Client: My target is a YokE-like PH domain-containing protein from Lachnospiraceae, possibly just one domain of it: MLTYEKVFNLSTDKKRNLVNTALANGIGSTYLETFMSEAKSTSTINFPKLKAVITNNYYCYYGSFKKAICIVPIADIVNVYSSNMFFNKYDYEQKGIVVETREGTKLYTARVSRNYKKDDYNEALNILIKRCLFNEGNLIA

My starting nanobody is: QVQLVESGGGLVQAGGSLRLSCAASGSIPGIIAEGWYRQAPGKQRELVAAILSSGEILYADSVKGRFTLSRDNAKNTVYLQMNSLKPEDTAVYYCNVRASTIYWGQGTQVTVSS

The two are predicted to dock like this:
Amino acid sequence: MLTYEKVFNLSTDKKRNLVNTALANGIGSTYLETFMSEAKSTSTINFPKLKAVITNNYYCYYGSFKKAICIVPIADIVNVYSSNMFFNKYDYEQKGIVVETREGTKLYTARVSRNYKKDDYNEALNILIKRCLFNEGNLIA
Amino acid sequence: QVQLVESGGGLVQAGGSLRLSCAASGSIPGIIAEGWYRQAPGKQRELVAAILSSGEILYADSVKGRFTLSRDNAKNTVYLQMNSLKPEDTAVYYCNVRASTIYWGQGTQVTVSS
């Protein structure tokens, strides 16, 4: 389960090595310091069941394909939608939040069962959609 | 290939009203959001109003209370009612529909004279 406190506890060399390995498997490790600073803010929203965190400027998620931590600037997100098509493969049993970046990369995040009924999935989806709508009007912010 | 057809733009005096319409030429499955953006000369394109699939409606702060976004599901058409228009509202207005593909209209000019 991805939580800010568990994943980003850098108190030992072992924990630092686990985090660094996960960041190397993912994307956006260059944003780690800024993300960690923002993640302490009360405006940060943790989604432990989705293995994701939304800060003012970042979307952080744990990659379901690899043990990977990915940090994405919200300003780079150009589209967001719910889908059961992951990596061009239909998944009858699961759904997730697809995030498209400015570079055209599709990121498959927040993977849950197709019948997942908790409000947090739709809450995260709606937050990202709203941020995406405002990004189209402001390409930097 | 689906196209968005915009109508209702034009020239109006300050304090006047216009109603923009956007109709899709065909069905778009899985719509996440639909609405309007605008772009004035020398400025970045900005969100004006959007309806999310949840039913929530968003407005830019600069248009709240003056503009109303609505949808006619039977006609598959989105409307932007623009009241109390100001010269600052002068821009090209673009219809936008978001699904797994993003659709844009060609734009309609709105000019508000003082």
């Amino acid at each position: 389960m991805l939580t800010y406190e568990k994943v980003f506890n850098l108190s030992t060399d072992k924990k630092r090595n686990l985090v660094n390995t996960a960041l190397a498997n993912g994307i956006g490790s260059t944003y780690l310091e800024t993300f960690m600073s923002e993640a302490k803010s009360t405006s940060t929203i943790n989604f432990p069941k989705l293995k994701a965190v939304i800060t003012n400027n970042y979307y952080c998620y744990y990659g379901s394909f690899k043990k990977a931590i990915c940090i994405v600037p919200i300003a780079d997100i150009v589209n967001v939608y719910s889908s059961n098509m992951f990596f061009n493969k239909y998944d009858y049993e699961q759904k997730g939040i697809v995030v498209e970046t400015r570079e055209g990369t599709k990121l498959y995040t927040a993977r849950v069962s197709r019948n997942y009924k908790k409000d947090d999935y739709n809450e995260a989806l709606n937050i990202l959609i709203k941020r995406c709508l405002f990004n189209e009007g402001n390409l930097i912010a | 290939q689906v196209q968005l057809v915009e109508s209702g733009g034009g020239l109006v005096q300050a304090g006047g009203s216009l109603r923009l319409s956007c109709a899709a030429s065909g069905s778009i499955p899985g719509i996440i959001a639909e609405g309007w953006y605008r772009q004035a000369p020398g400025k970045q394109r900005e969100l004006v109003a959007a309806i999310l699939s949840s039913g929530e409606i968003l407005y830019a702060d600069s248009v709240k209370g003056r503009f109303t976004l609505s949808r006619d599901n039977a006609k598959n058409t989105v409307y932007l009612q623009m009241n109390s228009l100001k010269p600052e509202d002068t821009a090209v207005y673009y219809c936008n529909v978001r699904a797994s593909t993003i659709y844009w209209g060609q734009g309609t000019q709105v000019t508000v004279s003082s």

Where does it sit?

Consultant: On the target's helical stretch around I129, K130, L133 and F134, and a neighbouring strand carrying N79 and Y81. All structures and binding effects here come from computational prediction, not laboratory measurement. Numbering runs sequentially along each chain, without an antibody scheme.

Client: How does the I32T variant compare with the starting design in affinity?

Consultant: It is predicted to outperform it and becomes the current lead. In CDR1, threonine keeps isoleucine's contacts with target Y81 and I129, while binder L52 now reaches target I129. A smaller, more polar side chain seems to fit well between strand and helix.

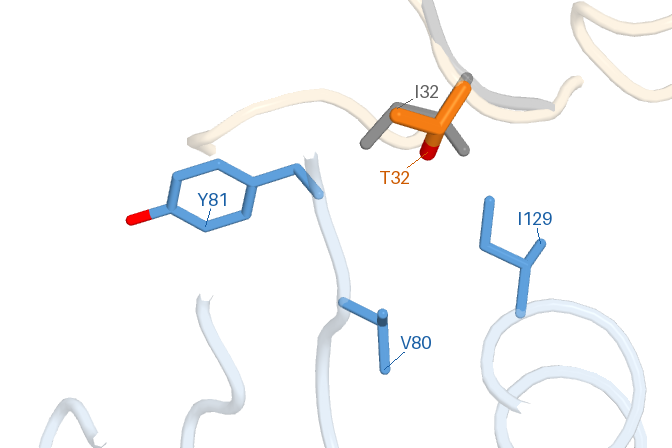
I32T beside target V80, Y81 and I129, with the old side chain gray, the new one orange and target residues blue. Here and below, any dashes link polar atoms that lie close in one sampled model; only those that persist from model to model count as bonds in the text.

Client: Good or bad for binding: S54M/A99D?

Consultant: Neither, by prediction, so the lead stays. In CDR2, serine only grazes target N126, whereas methionine rests against N122 and N126. In CDR3, D99 keeps alanine's backbone hydrogen bond to target N79. Binder T32 loses contact with target Y81.

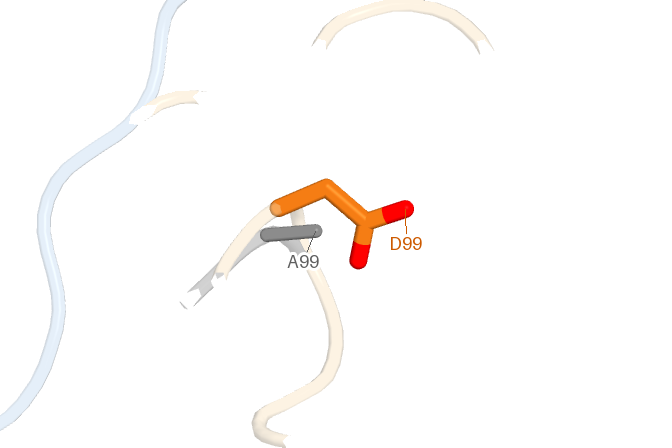
A99D, with no target residue near enough to draw.

Client: Does the L52E/R98K/S100G variant lose affinity?

Consultant: Yes, predicted affinity falls sharply. Binder position 52 keeps target K130 but loses I129, and glycine at 100 gives up most of the contact with target Y81. K98 preserves arginine's hydrogen bond to the target's V78 backbone and its contact with L133. Lost packing may be responsible, but no substitution is isolated.

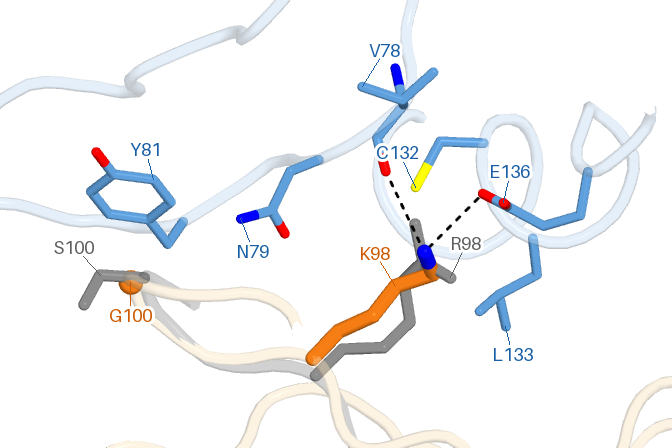
R98K and S100G near target V78, N79, Y81 and L133.

Client: With P29S/L58F, does the binder become less sticky?

Consultant: No, it is modelled as about equally sticky, and neither substitution is kept. CDR1 position 29 has no lasting target contact either way, and F58 in CDR2 lies against target K130 as leucine does. A new salt bridge from binder R98 to target E136 brings no evident net gain.

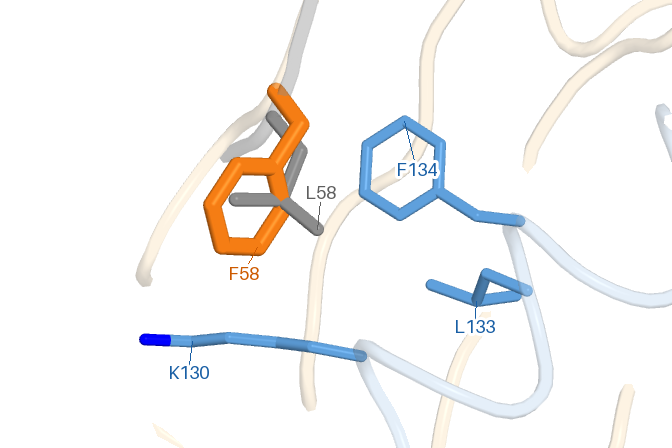
L58F beside target K130, L133 and F134.

Client: If A33R/L58Y/S100Y were made, would binding suffer?

Consultant: Yes, predicted binding would suffer badly. In the lead, these positions touch target L133, K130 and Y81, respectively. The variant cannot be placed reliably, so its contacts offer no explanation. Arginine may be too large for alanine's spot in CDR1.

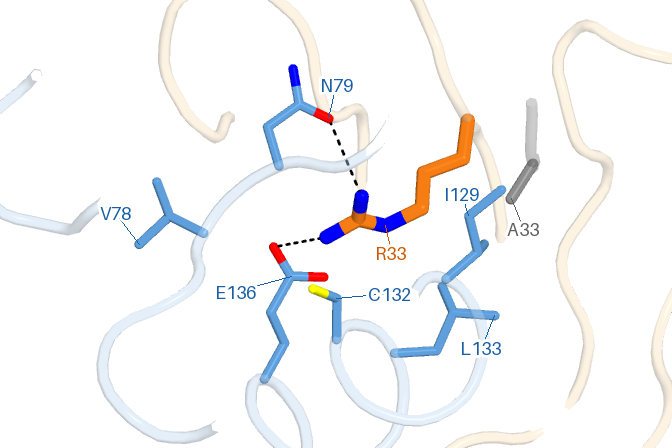
A33R with target I129, C132, L133 and E136.

Client: I'm tempted to drop L52W. Would I miss a better binder?

Consultant: No, drop it; computed binding declines steeply. Leucine lies against target I129 and K130, whereas tryptophan meets N126 and K130, and binder E56 loses its salt bridge to K130. The bulky ring probably disturbs how CDR2 sits on the helix.

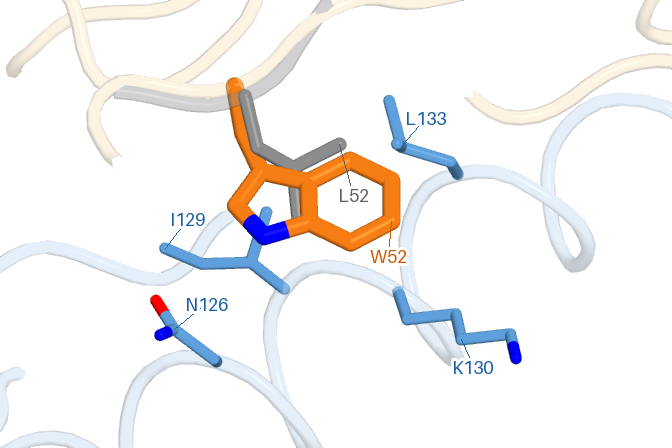
L52W among target N126, I129, K130 and L133.

Client: How does L58V/T101R compare with the current lead?

Consultant: It outperforms it in the predictions, and both substitutions carry forward. V58 keeps leucine's contact with target K130 and adds F134, while binder A50 and L52 reach target L133. CDR3 position 101 only brushes target N79, before and after. The shorter valine may let CDR2 settle onto the hydrophobic patch, though its contribution is not isolated.

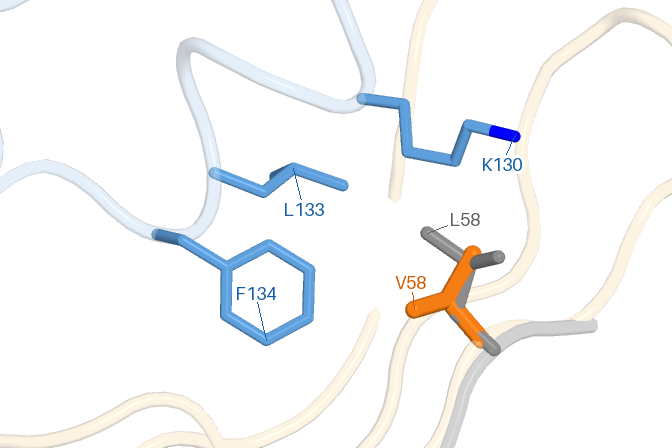
L58V next to target K130, L133 and F134.

Client: Is G30S/R98F/S100E good or bad for binding?

Consultant: Good, by prediction, and this becomes the current lead. F98 trades arginine's hydrogen bond to the target's V78 backbone for packing against I129 and N138, retaining L133; an aromatic ring plausibly suits that largely hydrophobic surface. E100 keeps target Y81 and adds a hydrogen bond to S83. S30 just skims target S82, where glycine makes no steady contact. Binder T32 also gains a hydrogen bond to the target's V80 backbone and contact with L125, while binder A33 moves from target L133 to I129. Credit belongs to the set.

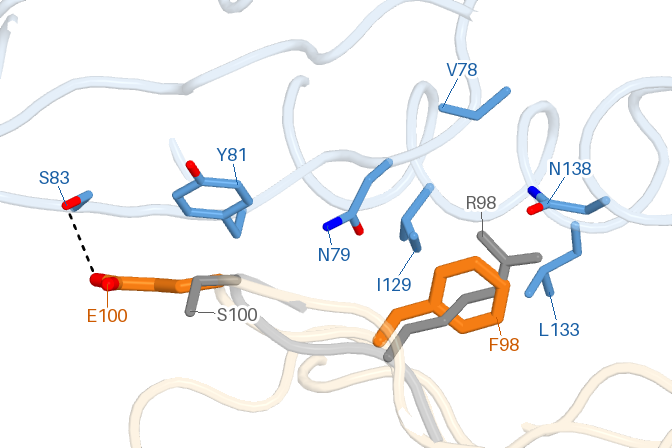
R98F and S100E with target Y81, S83, I129, L133 and N138.

Client: Does the T32E variant lose affinity?

Consultant: Yes, predicted affinity drops. Threonine hydrogen-bonds to the target's V80 backbone and nestles against V80, L125 and I129. Glutamate keeps I129 but turns to Y81 and the S82 backbone. A longer, charged side chain seems less suited to this partly hydrophobic niche.

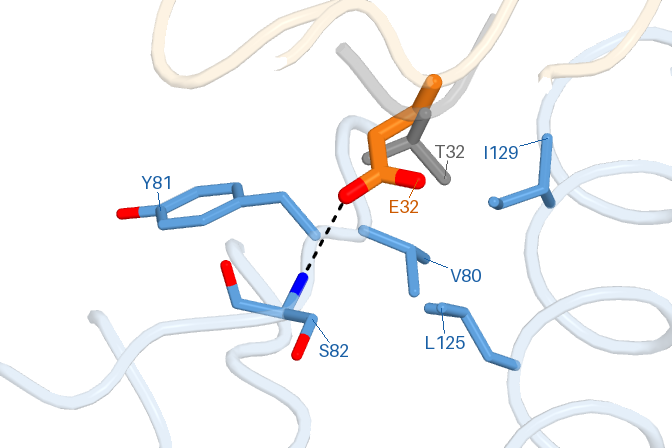
T32E amid target V80, Y81, S82, L125 and I129.

Client: With A33P/R101K, is the binder less sticky?

Consultant: Yes, it is expected to be far less sticky. In the lead, A33 touches target I129 and R101 hardly meets target N79; the variant has no dependable placement to compare. Proline might distort the backbone, but lysine's role cannot be separated.

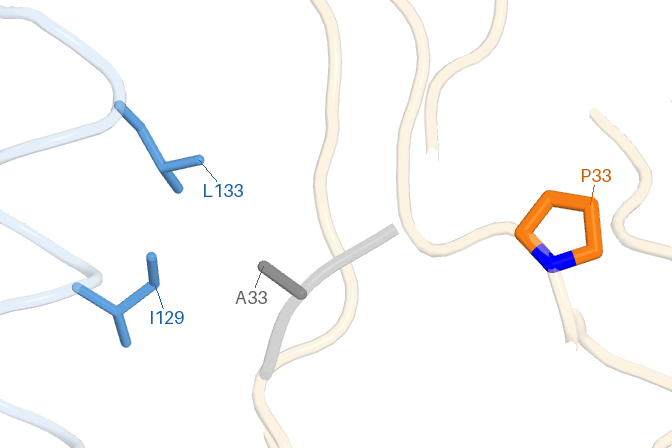
A33P, laid onto the earlier design's pose, near target I129 and L133.

Client: Would binding suffer with A33M/F98Y?

Consultant: Yes, severely, as modelled. Both positions lose target I129: M33 touches L133 instead, and Y98 keeps L133 while hydrogen-bonding to N138. Binder R45 also loses its hydrogen bonds to the target backbone at N138 and L139. Added bulk at either position could be unsettling the fit.

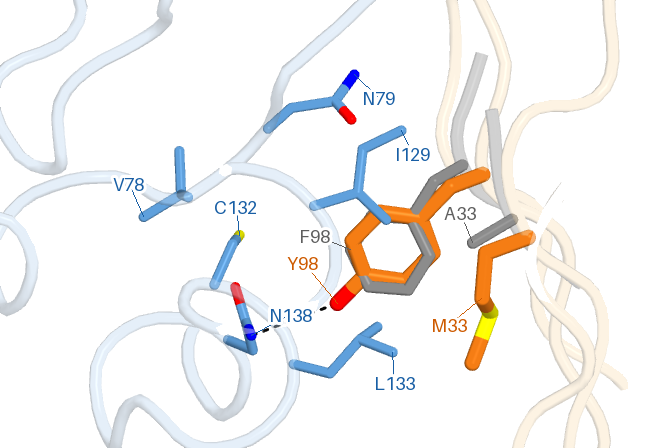
F98Y and A33M around target I129, L133 and N138.

Client: Would dropping S54M/F98L mean missing a better binder?

Consultant: No, predicted binding declines greatly. L98 keeps target I129 but loses L133 and N138. M54 touches target N122 and N126 but lacks the hydrogen bond serine now makes to N126. Binder Y37 also loses its bond to the target's L133 backbone. S54M appears in an earlier neutral pair, which casts suspicion on F98L, although that lead differs.

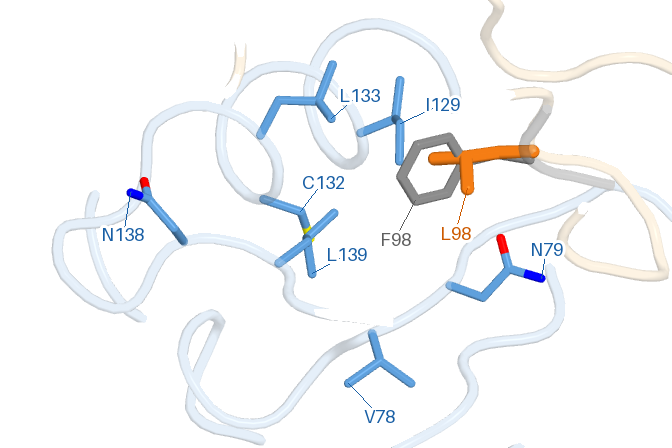
F98L near target I129, L133 and N138.

Client: How does A99I compare with the current lead in affinity?

Consultant: It is predicted to fall far short. Alanine's backbone hydrogen bond to target N79 disappears, and isoleucine only grazes N79 and Y81. Binder T32 and A33 lose target L125 and I129, respectively. Since aspartate preserves the bond in an earlier lead, branching near the backbone may be the problem.

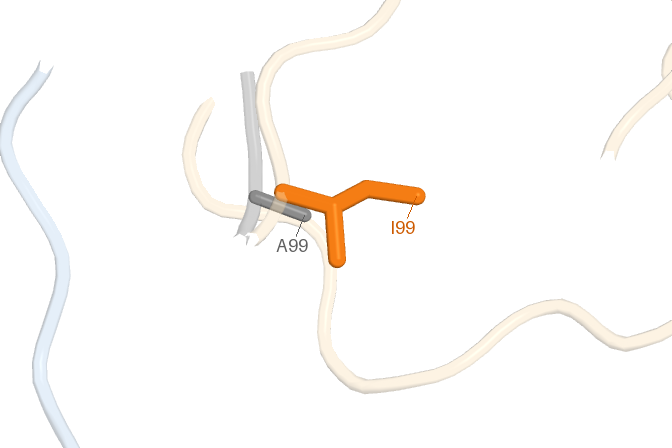
A99I, with no target residue within drawing distance.

Client: Good or bad for binding: E56D/I102F?

Consultant: Very bad, by prediction, and the binder shifts position. The shorter D56 keeps a hydrogen bond to target N126 but loses the packing and salt bridge with K130. In CDR3, I102 rests on target N79, whereas F102 scarcely reaches C132 and L133. Either change could drive the shift.

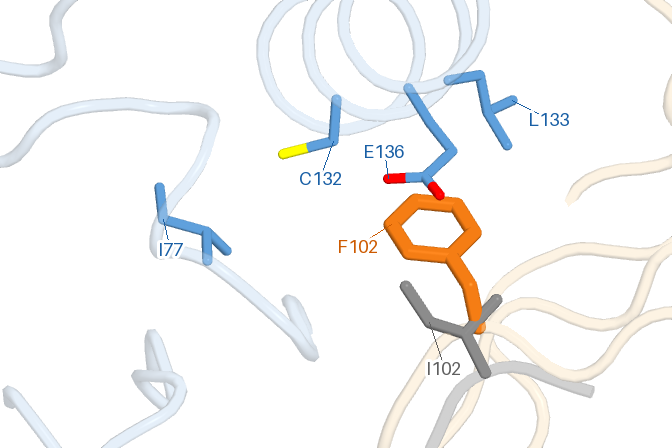
I102F, with the old binder laid onto the new pose, near target I77, C132, L133 and E136.

Client: Does the T32Y variant lose affinity?

Consultant: Yes, the computed loss is large. Like glutamate, tyrosine keeps target I129 but exchanges V80 and L125 for Y81 and a hydrogen bond to the S82 backbone. Binder Y37 and Q44 also lose target L139. The ring is probably too big for threonine's niche.

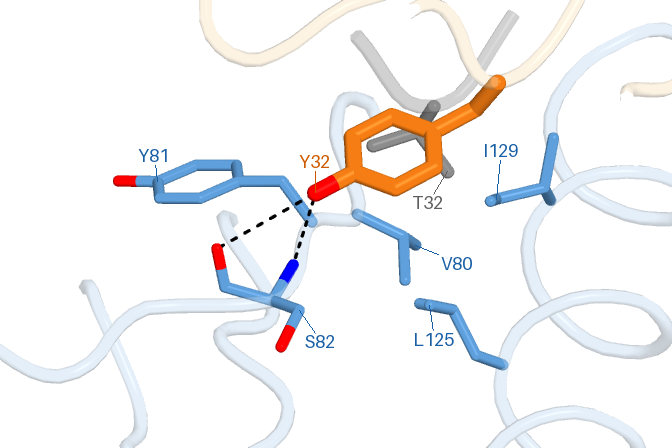
T32Y beside target V80, Y81, S82, L125 and I129.

Client: Which design comes out best overall?

Consultant: The one carrying G30S/I32T/L58V/R98F/S100E/T101R, predicted to bind far better than the start, with a confidently modelled interface. Its sequence is: QVQLVESGGGLVQAGGSLRLSCAASGSIPSITAEGWYRQAPGKQRELVAAILSSGEIVYADSVKGRFTLSRDNAKNTVYLQMNSLKPEDTAVYYCNVFAERIYWGQGTQVTVSS

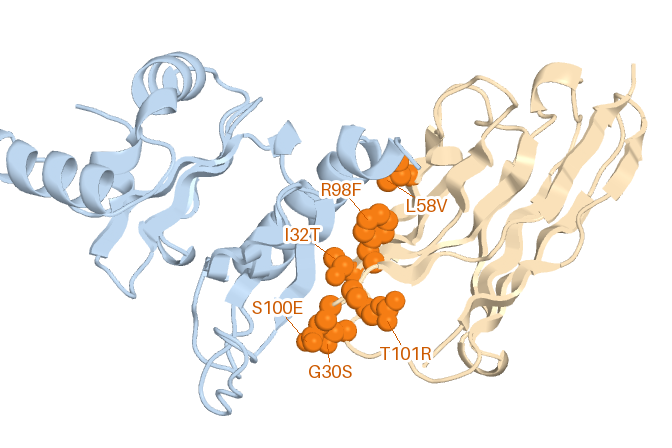
The whole final complex, with the target pale blue, the binder pale orange and side chains that differ from the start as orange spheres.

Client: What does this target want from a binder?

Consultant: The predictions favor close-fitting hydrophobic cover over target I129, L133 and F134: small A33, aromatic F98 and moderately sized L52 and V58, supported by L47 and A50.

Around that patch, they favor polar contacts with suitable reach. Compact T32 bonds to the target's V80 backbone, the A99 backbone to target N79, E100 to target S83 and S54 to target N126, while E56 pairs with target K130. Framework Y37, Q44 and R45 hold target L139.

They argue against long or bulky residues at binder position 32, tryptophan at 52 and isoleucine at 99. With less certainty, because those substitutions come in combinations, they also discourage replacing A33, charging 52, shortening E56, enlarging I102, or exchanging F98 for leucine or tyrosine.